# Varying an antibody Fv against Streptomyces ferredoxin

The target is ferredoxin from Streptomyces: MSGRPDADRDTSAAAPESGAGTQTWRVRVDATACMGTGICAGVAPGRFRVRDGVSHPTDEFVPPTQQVVDAAESCPLEAISVTHRDTGARIAPEE

The starting binder, with VH and VL each numbered sequentially: VH: QVQLVQSGAEVKKPGASVKVSCKASGYIFAYHLSHWVRQAPGQGLEWMGYILPHKGRTKYNEKFKGKATMTSDTSASTAYMELSSLRSDDTAVYYCARLDTETNAFLYWGQGTTVTVSS VL: DIVMTQSPSTLSASVGDRVTITCKASQSIDDYLAWYQQKPGKAPKLLISDASSLDSGVPSRFSGSGSGTEFTLTISSLQPDDFATYFCQQMYDASRTFGQGTKLEIK

Here is the predicted structure of the unmutated complex.
Amino acid sequence: MSGRPDADRDTSAAAPESGAGTQTWRVRVDATACMGTGICAGVAPGRFRVRDGVSHPTDEFVPPTQQVVDAAESCPLEAISVTHRDTGARIAPEE
Amino acid sequence: QVQLVQSGAEVKKPGASVKVSCKASGYIFAYHLSHWVRQAPGQGLEWMGYILPHKGRTKYNEKFKGKATMTSDTSASTAYMELSSLRSDDTAVYYCARLDTETNAFLYWGQGTTVTVSS
Amino acid sequence: DIVMTQSPSTLSASVGDRVTITCKASQSIDDYLAWYQQKPGKAPKLLISDASSLDSGVPSRFSGSGSGTEFTLTISSLQPDDFATYFCQQMYDASRTFGQGTKLEIK
Repeated sequence: MSGRPDADRDTSAAAPESGAGTQTWRVRVDATACMGTGICAGVAPGRFRVRDGVSHPTDEFVPPTQQVVDAAESCPLEAISVTHRDTGARIAPEE
Repeated sequence: QVQLVQSGAEVKKPGASVKVSCKASGYIFAYHLSHWVRQAPGQGLEWMGYILPHKGRTKYNEKFKGKATMTSDTSASTAYMELSSLRSDDTAVYYCARLDTETNAFLYWGQGTTVTVSS
Repeated sequence: DIVMTQSPSTLSASVGDRVTITCKASQSIDDYLAWYQQKPGKAPKLLISDASSLDSGVPSRFSGSGSGTEFTLTISSLQPDDFATYFCQQMYDASRTFGQGTKLEIK
């Protein structure tokens, strides 16, 4: 598993970067919403680590990964968001 | 303090089923995964799966799909695991366990429930 | 699944000895490795998380080291209370695989 340390592009409406099979998803945790329950690290081990009561993604950019979606959908405070790297479109959680 | 208290030992015949309970206290049961771990006599530990009571979400080790069913009762702060179609090789100690939130390691364990399957 | 292999399977030692138990992972697991102690008839007890972080209340004679694929648990001066079975576990992926265990016996 690896991440790409690109500049923050969550507001970009420009042409999407192509990268089939690459780290096309962006994982964020809203620190103000997170209670540090550890659900994310339990559901998606290796993808999150809780420190000082806040969850942190191991990598901001990941390949499409079901466990990351599951973590976002499992968070009782909806603190985790998963978006498409190029477009900012929401992937998880869904209502 | 966090406590996990399991139901008592069970002796069953092949073909029967058994339901093990794990009553939690000292934390918000709904917001923590309840894991199950198996240990056959003289053997190592095997992770079986978990339930998240808040969402009813389960995840099973593939080895135990169809054998184990994990449920919970949030109002009773209790997790359950049912084993169906018991065979002699289902004889084991079954533990419930909870992760520590920061280390993601199993810090909290029930005392274990011995299930013995014999004819 | 990530396979966790412990060595030795059984270790005989005397009080006061330094003992080392090794755990190897079939792929890199970074530092996502825990060590547990288990005595007969009891649940496992967490000793070490994140490969090297001692859990609260664990005696300082226990230490863990390693990252990637190879990890060790060391007891610097063995005490009577330390005769038990020890398990490593990877917490890197969903399979959450345990090592097969190392039984530490009195010589």

All structures and outcomes here are computed predictions, and none has been tested experimentally.

## Isoleucine in place of VH Arg57

Q: VH Arg57 forms a salt bridge with target Asp70 and a hydrogen bond to Ser74. Is isoleucine here likely to hurt the interaction?

A: No, predicted binding stays about the same. Isoleucine rests against target Ser74, while VH Lys55 and VL Tyr32 gain hydrogen bonds that may offset the lost bridge. The starting design stays.

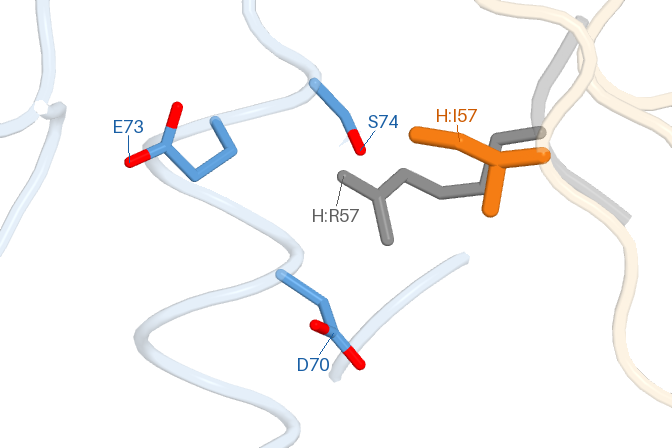
Isoleucine (orange) in place of VH Arg57 (gray), with target Asp70, Glu73 and Ser74 in blue. These views use one predicted model apiece and draw its polar contacts as dashes; only those that persist from model to model count as bonds in the text.

## Valine in place of VH Tyr50, tryptophan in place of VL Tyr92

Q: VH Tyr50 lies against target Val43, and VL Tyr92 shares a backbone hydrogen bond with target Gly46. How do these replacements change binding?

A: They sharply erode predicted binding. No reliable pose emerges, so contacts cannot explain the loss or assign it to either change.

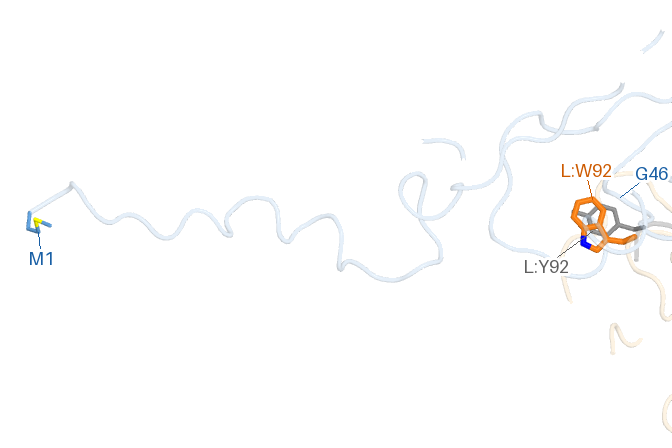
Tryptophan in place of VL Tyr92, with target Met1 and Gly46.

## Lysine in place of VH Arg57, aspartate in place of VH Asn104

Q: VH Arg57 engages target Asp70 and Ser74, while VH Asn104 hydrogen-bonds to the backbone of target Ala41. Does this variant at least match the best design so far?

A: No, it is predicted to fall short. Lysine keeps the salt bridge, but both positions lose their hydrogen bonds. Since position 57 tolerates isoleucine, aspartate is the likelier problem: unlike asparagine, its side chain cannot donate a hydrogen bond to a backbone carbonyl.

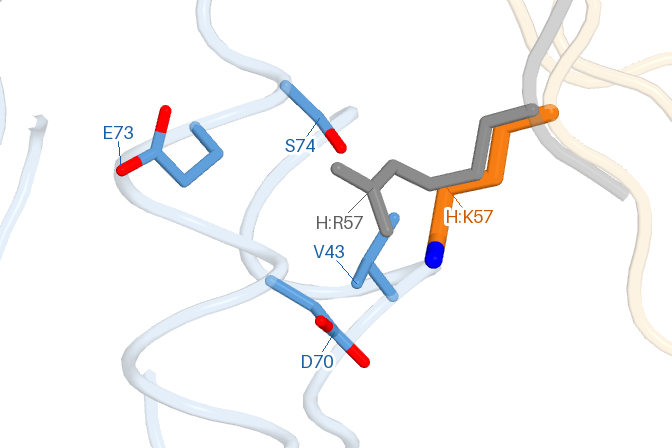
Lysine in place of VH Arg57, with target Asp70, Glu73 and Ser74.

## Tryptophan in place of VH Leu99, tyrosine in place of VL Asp50

Q: VH Leu99 grazes target Gly42, and VL Asp50 forms a salt bridge with target Arg51. Are these changes likely to hurt?

A: Yes, the modelled interaction weakens. Tryptophan covers target Gly38, Ala41 and Gly42, while tyrosine gives up the bridge and meets target Arg49. Neighboring contacts shift too, so the added bulk, the lost charge pair or both could be responsible.

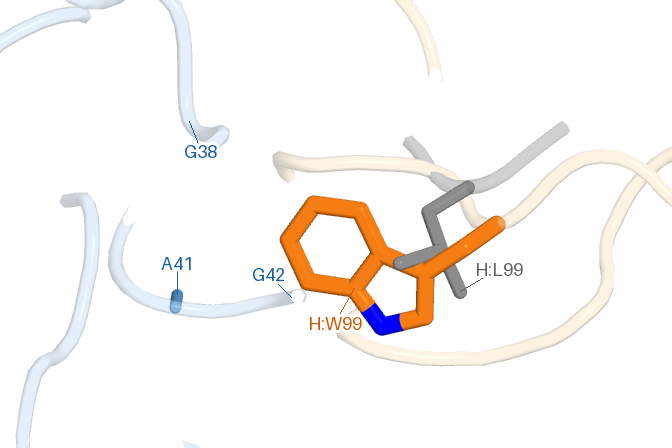
Tryptophan in place of VH Leu99, with target Gly38, Ala41 and Gly42.

## Asparagine in place of VH His54, valine in place of VH Glu102

Q: VH His54 leans on target Pro76. VH Glu102 lies along target Val50 and Arg51, hydrogen-bonding with Arg51 and the Asp52 backbone. What does replacing both do?

A: It erodes predicted binding. Asparagine only brushes target Pro76, and valine retains just a faint contact with target Val50. Valine's short, nonpolar side chain cannot reproduce glutamate's hydrogen bonding, which probably contributes.

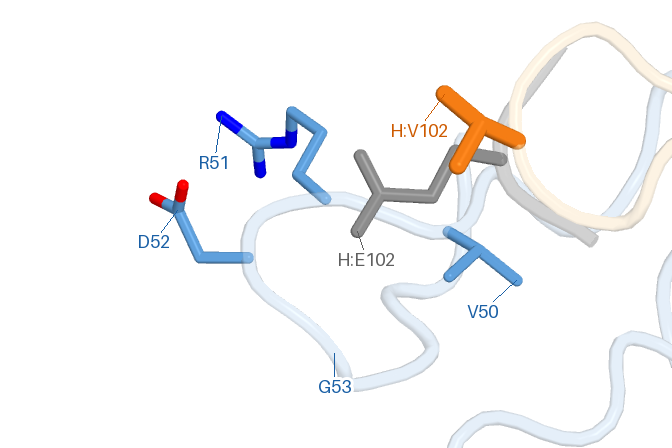
Valine in place of VH Glu102, with target Val50, Arg51, Asp52 and Gly53.

## Asparagine in place of VH Tyr50, tyrosine in place of VH Thr101

Q: VH Tyr50 contacts target Val43, and VH Thr101 sits against target Thr37. Is this variant at least as good as the best design so far?

A: No, the prediction puts it far behind, without a dependable pose. Losing one aromatic ring and crowding another into CDR-H3 are both plausible costs.

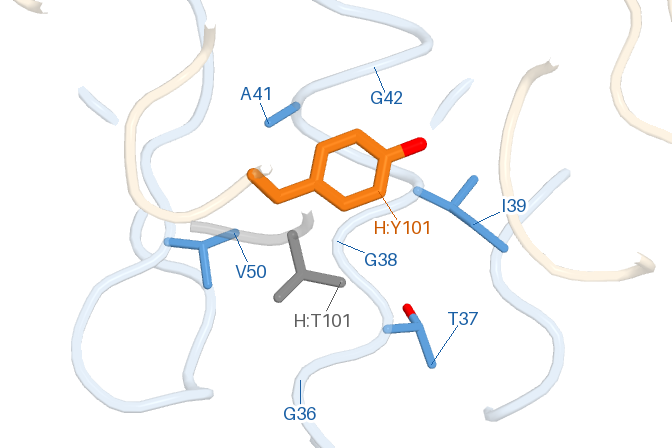
Tyrosine in place of VH Thr101, with target residues including Gly36, Thr37 and Gly38.

## Asparagine in place of VH Tyr50, glutamate in place of VL Asp93

Q: VH Tyr50 meets target Val43, while VL Asp93 hardly reaches target Pro45. Would this pair of changes harm the interaction?

A: Yes, binding is expected to suffer. Asparagine makes no lasting target contact, and glutamate stays peripheral. Hydrogen bonds from VH Arg57 and VL Arg96 also disappear, suggesting that the tyrosine ring helps position its neighbors.

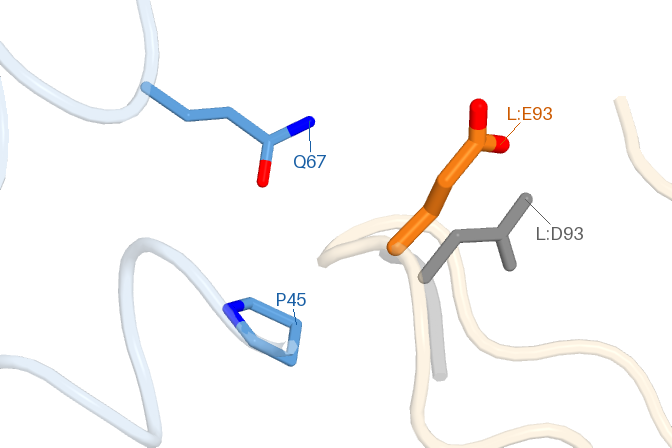
Glutamate in place of VL Asp93, with target Pro45 and Gln67.

## Valine in place of VH Tyr50, proline in place of VH Thr101

Q: The original residues touch target Val43 and Thr37, respectively. Briefly, how does binding respond to these changes?

A: Predicted binding drops steeply, and the pose is uncertain. Proline may distort CDR-H3. Every variant lacking VH Tyr50 has also fared worse, though always with a second change present.

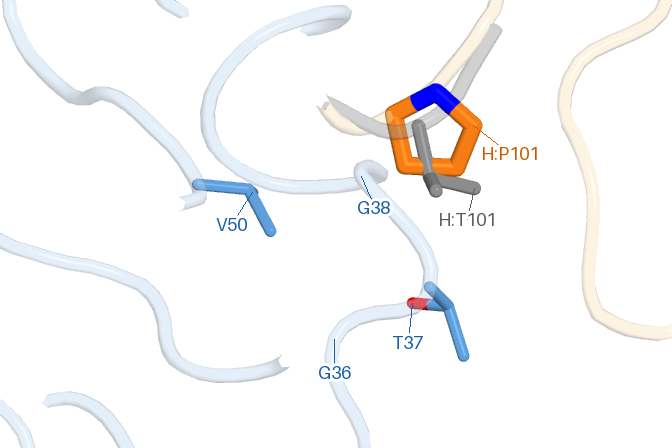
Proline in place of VH Thr101, with target Gly36, Thr37, Gly38 and Val50.

## Asparagine in place of VH Leu99, aspartate in place of VL Tyr92

Q: VH Leu99 skims target Gly42, and VL Tyr92 bonds backbone to backbone with target Gly46. Does this variant hold its own against the best design so far?

A: Yes, it is predicted to roughly match it. Asparagine makes only light contact. Aspartate loses the backbone bond but forms a salt bridge with target Arg4, perhaps an even trade. Neither change is carried forward.

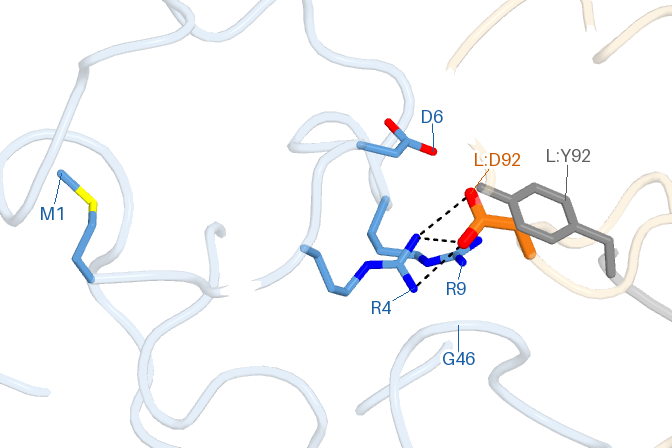
Aspartate in place of VL Tyr92, with target residues including Arg4 and Gly46.

## Lysine in place of VL Met91, proline in place of VL Ala94

Q: In CDR-L3, VL Met91 lightly touches target Pro45 and Gly46, and VL Ala94 grazes target Pro45 and Gln67. Is replacing them likely to hurt?

A: No, it is predicted to help, and both changes are carried forward. Proline settles against target Pro45 and Gln67, while lysine's contacts stay faint. Elsewhere, VL Tyr32 gains a hydrogen bond to target Thr58, and VH Tyr50 leaves target Val43. Closer CDR-L3 packing may explain the gain, but neither change is tested alone.

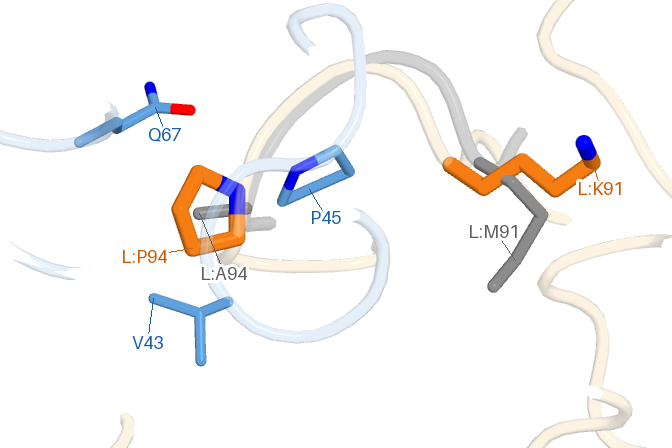
Proline in place of VL Ala94 and lysine in place of VL Met91, with target Val43, Pro45 and Gln67.

## Proline in place of VH Glu102, aspartate in place of VH Asn104

Q: VH Glu102 hydrogen-bonds with target Arg51 and Asp52, and VH Asn104 with target Ala41. How do these CDR-H3 changes affect binding?

A: They greatly weaken modelled binding. All those bonds vanish, as does the salt bridge from VL Asp50 to target Arg51, although position 104 gains a bond to the target Gly42 backbone. Proline has neither a backbone NH nor a carboxylate, so it probably cannot hold this target strand.

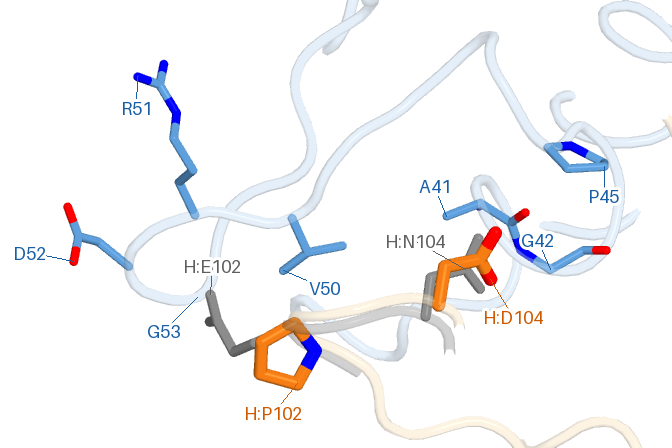
Aspartate in place of VH Asn104 and proline in place of VH Glu102, with target residues including Ala41, Gly42, Arg51 and Asp52.

## Glutamine in place of VH Leu33, arginine in place of VL Tyr92

Q: VH Leu33 covers target Gly42 and Val43, while VL Tyr92 now only brushes target Pro45 and Gly46. Does this variant clear the bar set by the best design so far?

A: No, its predicted binding is weaker. Glutamine hydrogen-bonds to the target Gly42 backbone but loses Val43, and VL Arg96 loses its own bond to that glycine. The new arginine stays marginal. This helical patch seems to prefer a hydrophobic partner.

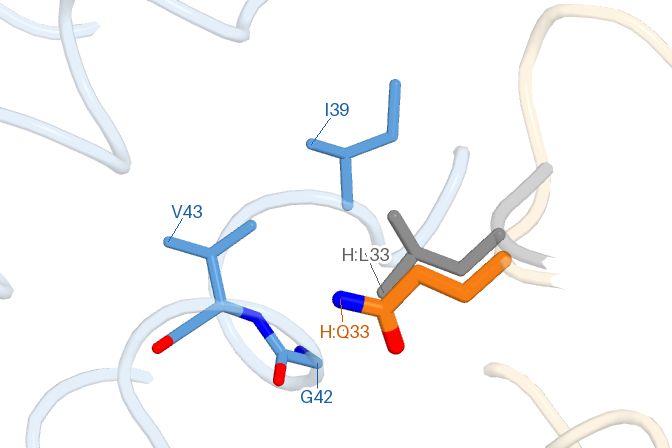
Glutamine in place of VH Leu33, with target Ile39, Gly42 and Val43.

## Lysine in place of VH Leu33, valine in place of VH Thr101

Q: VH Leu33 sits on target Gly42 and Val43, and VH Thr101 on target Thr37 and Gly38. Are these changes likely to damage the interaction?

A: Yes, the predicted damage is severe, leaving no trustworthy pose. Burying a charge against a nonpolar patch could be costly, as could removing threonine's hydroxyl.

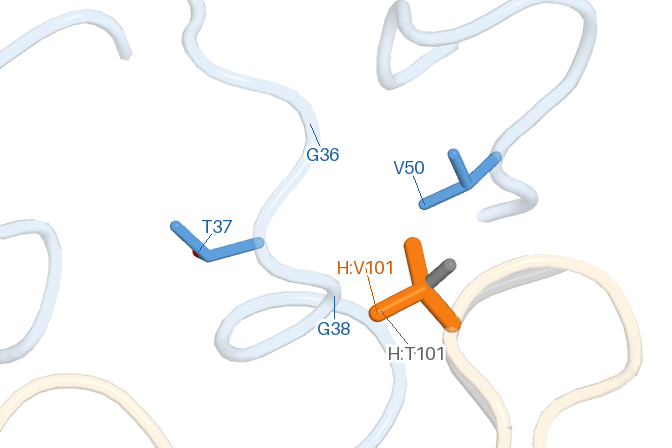
Valine in place of VH Thr101, laid onto the earlier design's pose, with target Gly36, Thr37, Gly38 and Val50.

## Leucine in place of VL Tyr32

Q: VL Tyr32 lies against target Gly46 and Arg49 and hydrogen-bonds to Arg49 and Thr58. What does leucine do to binding?

A: It leaves predicted binding about as is. Leucine keeps only glancing contacts, and the VL Asp50 salt bridge disappears too. The contacts do not explain this tolerance. Tyrosine stays.

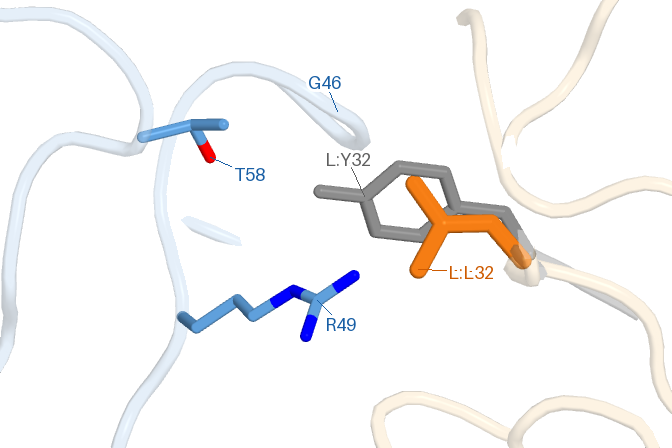
Leucine in place of VL Tyr32, with target Gly46, Arg49 and Thr58.

## Phenylalanine in place of VH His54

Q: VH His54, in CDR-H2, rests on target Pro76. Does the phenylalanine variant measure up to the best design so far?

A: Yes, it is predicted to surpass it, and the change is kept. Phenylalanine meets the same proline, and no new contacts appear. Its larger, less polar ring probably suits proline's hydrocarbon surface better.

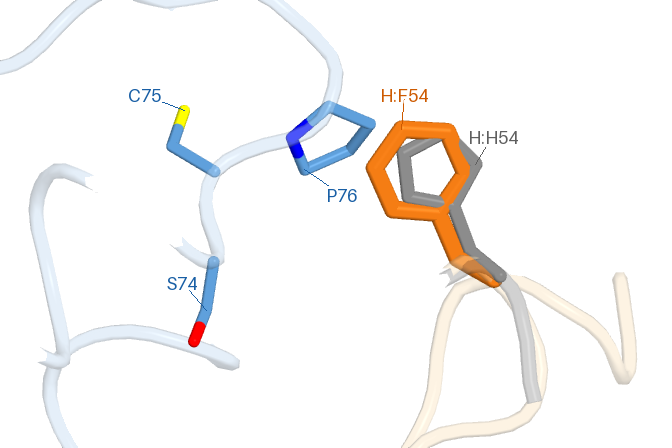
Phenylalanine in place of VH His54, with target Ser74, Cys75 and Pro76.

## Leucine in place of VL Tyr92, alanine in place of VL Pro94

Q: VL Tyr92 skims target Pro45 and Gly46, and VL Pro94 presses against target Pro45 and Gln67. Would these changes hurt?

A: No, they improve predicted binding, and both are kept. Leucine remains peripheral, while the restored alanine holds target Pro45 but not Gln67. Contacts are lost overall, so they offer no clear explanation, but proline appears unnecessary here.

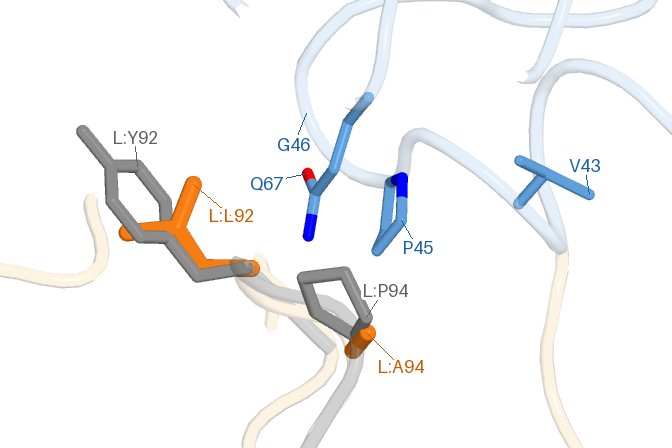
Alanine in place of VL Pro94 and leucine in place of VL Tyr92, with target Val43, Pro45, Gly46 and Gln67.

## Serine in place of both VH Arg57 and VH Thr101

Q: VH Arg57 pairs with target Asp70 and hydrogen-bonds to Ser74, while VH Thr101 touches target Thr37. How do two serines change binding?

A: They boost predicted binding, and both are kept. VH Ser57 has no stable target contact, but VH Ser101 hydrogen-bonds to the backbone of target Gly36 and Thr37. Without threonine's methyl group, the hydroxyl may approach this loop more easily, though either change could contribute.

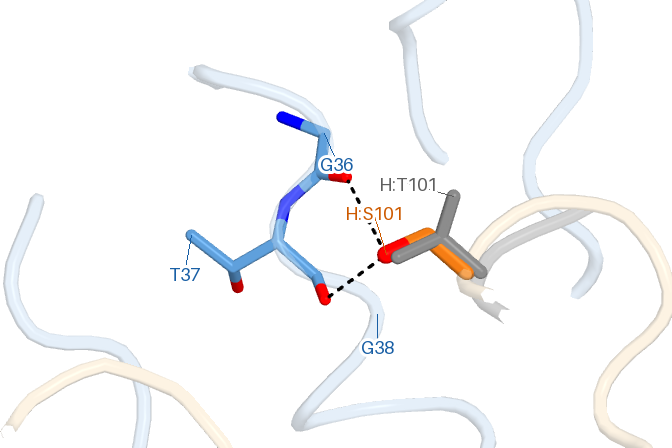
Serine in place of VH Thr101, with target Gly36, Thr37 and Gly38.

## The best design overall

The best design carries VH Phe54, Ser57 and Ser101 with VL Lys91 and Leu92, and is predicted to bind far better than the start.

Its sequence: VH: QVQLVQSGAEVKKPGASVKVSCKASGYIFAYHLSHWVRQAPGQGLEWMGYILPFKGSTKYNEKFKGKATMTSDTSASTAYMELSSLRSDDTAVYYCARLDSETNAFLYWGQGTTVTVSS VL: DIVMTQSPSTLSASVGDRVTITCKASQSIDDYLAWYQQKPGKAPKLLISDASSLDSGVPSRFSGSGSGTEFTLTISSLQPDDFATYFCQQKLDASRTFGQGTKLEIK

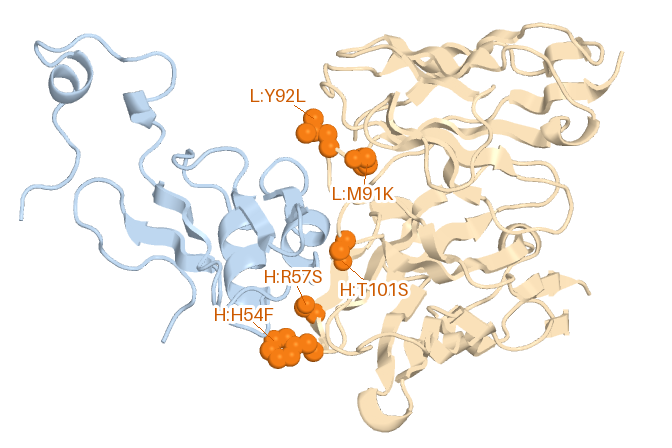
The whole final complex, with the target pale blue, the binder pale orange and side chains that differ from the start as orange spheres.

## What this target wants from a binder

The predictions favor an interface carried mostly by VH. Nonpolar side chains cover the target's nonpolar spots: VH Leu33 on target Gly42 and Val43, VH Leu52 on target Ile39, and aromatic VH Tyr31 and Phe54 on target Pro76.

In CDR-H3, they favor polar residues that bond to the target's backbone: a small VH Ser101 for target Gly36 and Thr37, VH Glu102 for target Arg51 through Gly53, and a neutral VH Asn104 for target Ala41.

VL Tyr32, Asp50 and Ala94 add contacts with target Arg49, Arg51 and Pro45, respectively. Not every attractive contact is needed, however: VL Tyr32 and VH Arg57 can each be replaced at little predicted cost.

The predictions argue against replacing VH Tyr50, even though it makes no firm target contact in the final complex. They also disfavor polar or charged residues at VH 33, tyrosine or proline at VH 101, valine or proline at VH 102, and aspartate at VH 104. These cautions all come from paired changes, so each position's share remains an inference.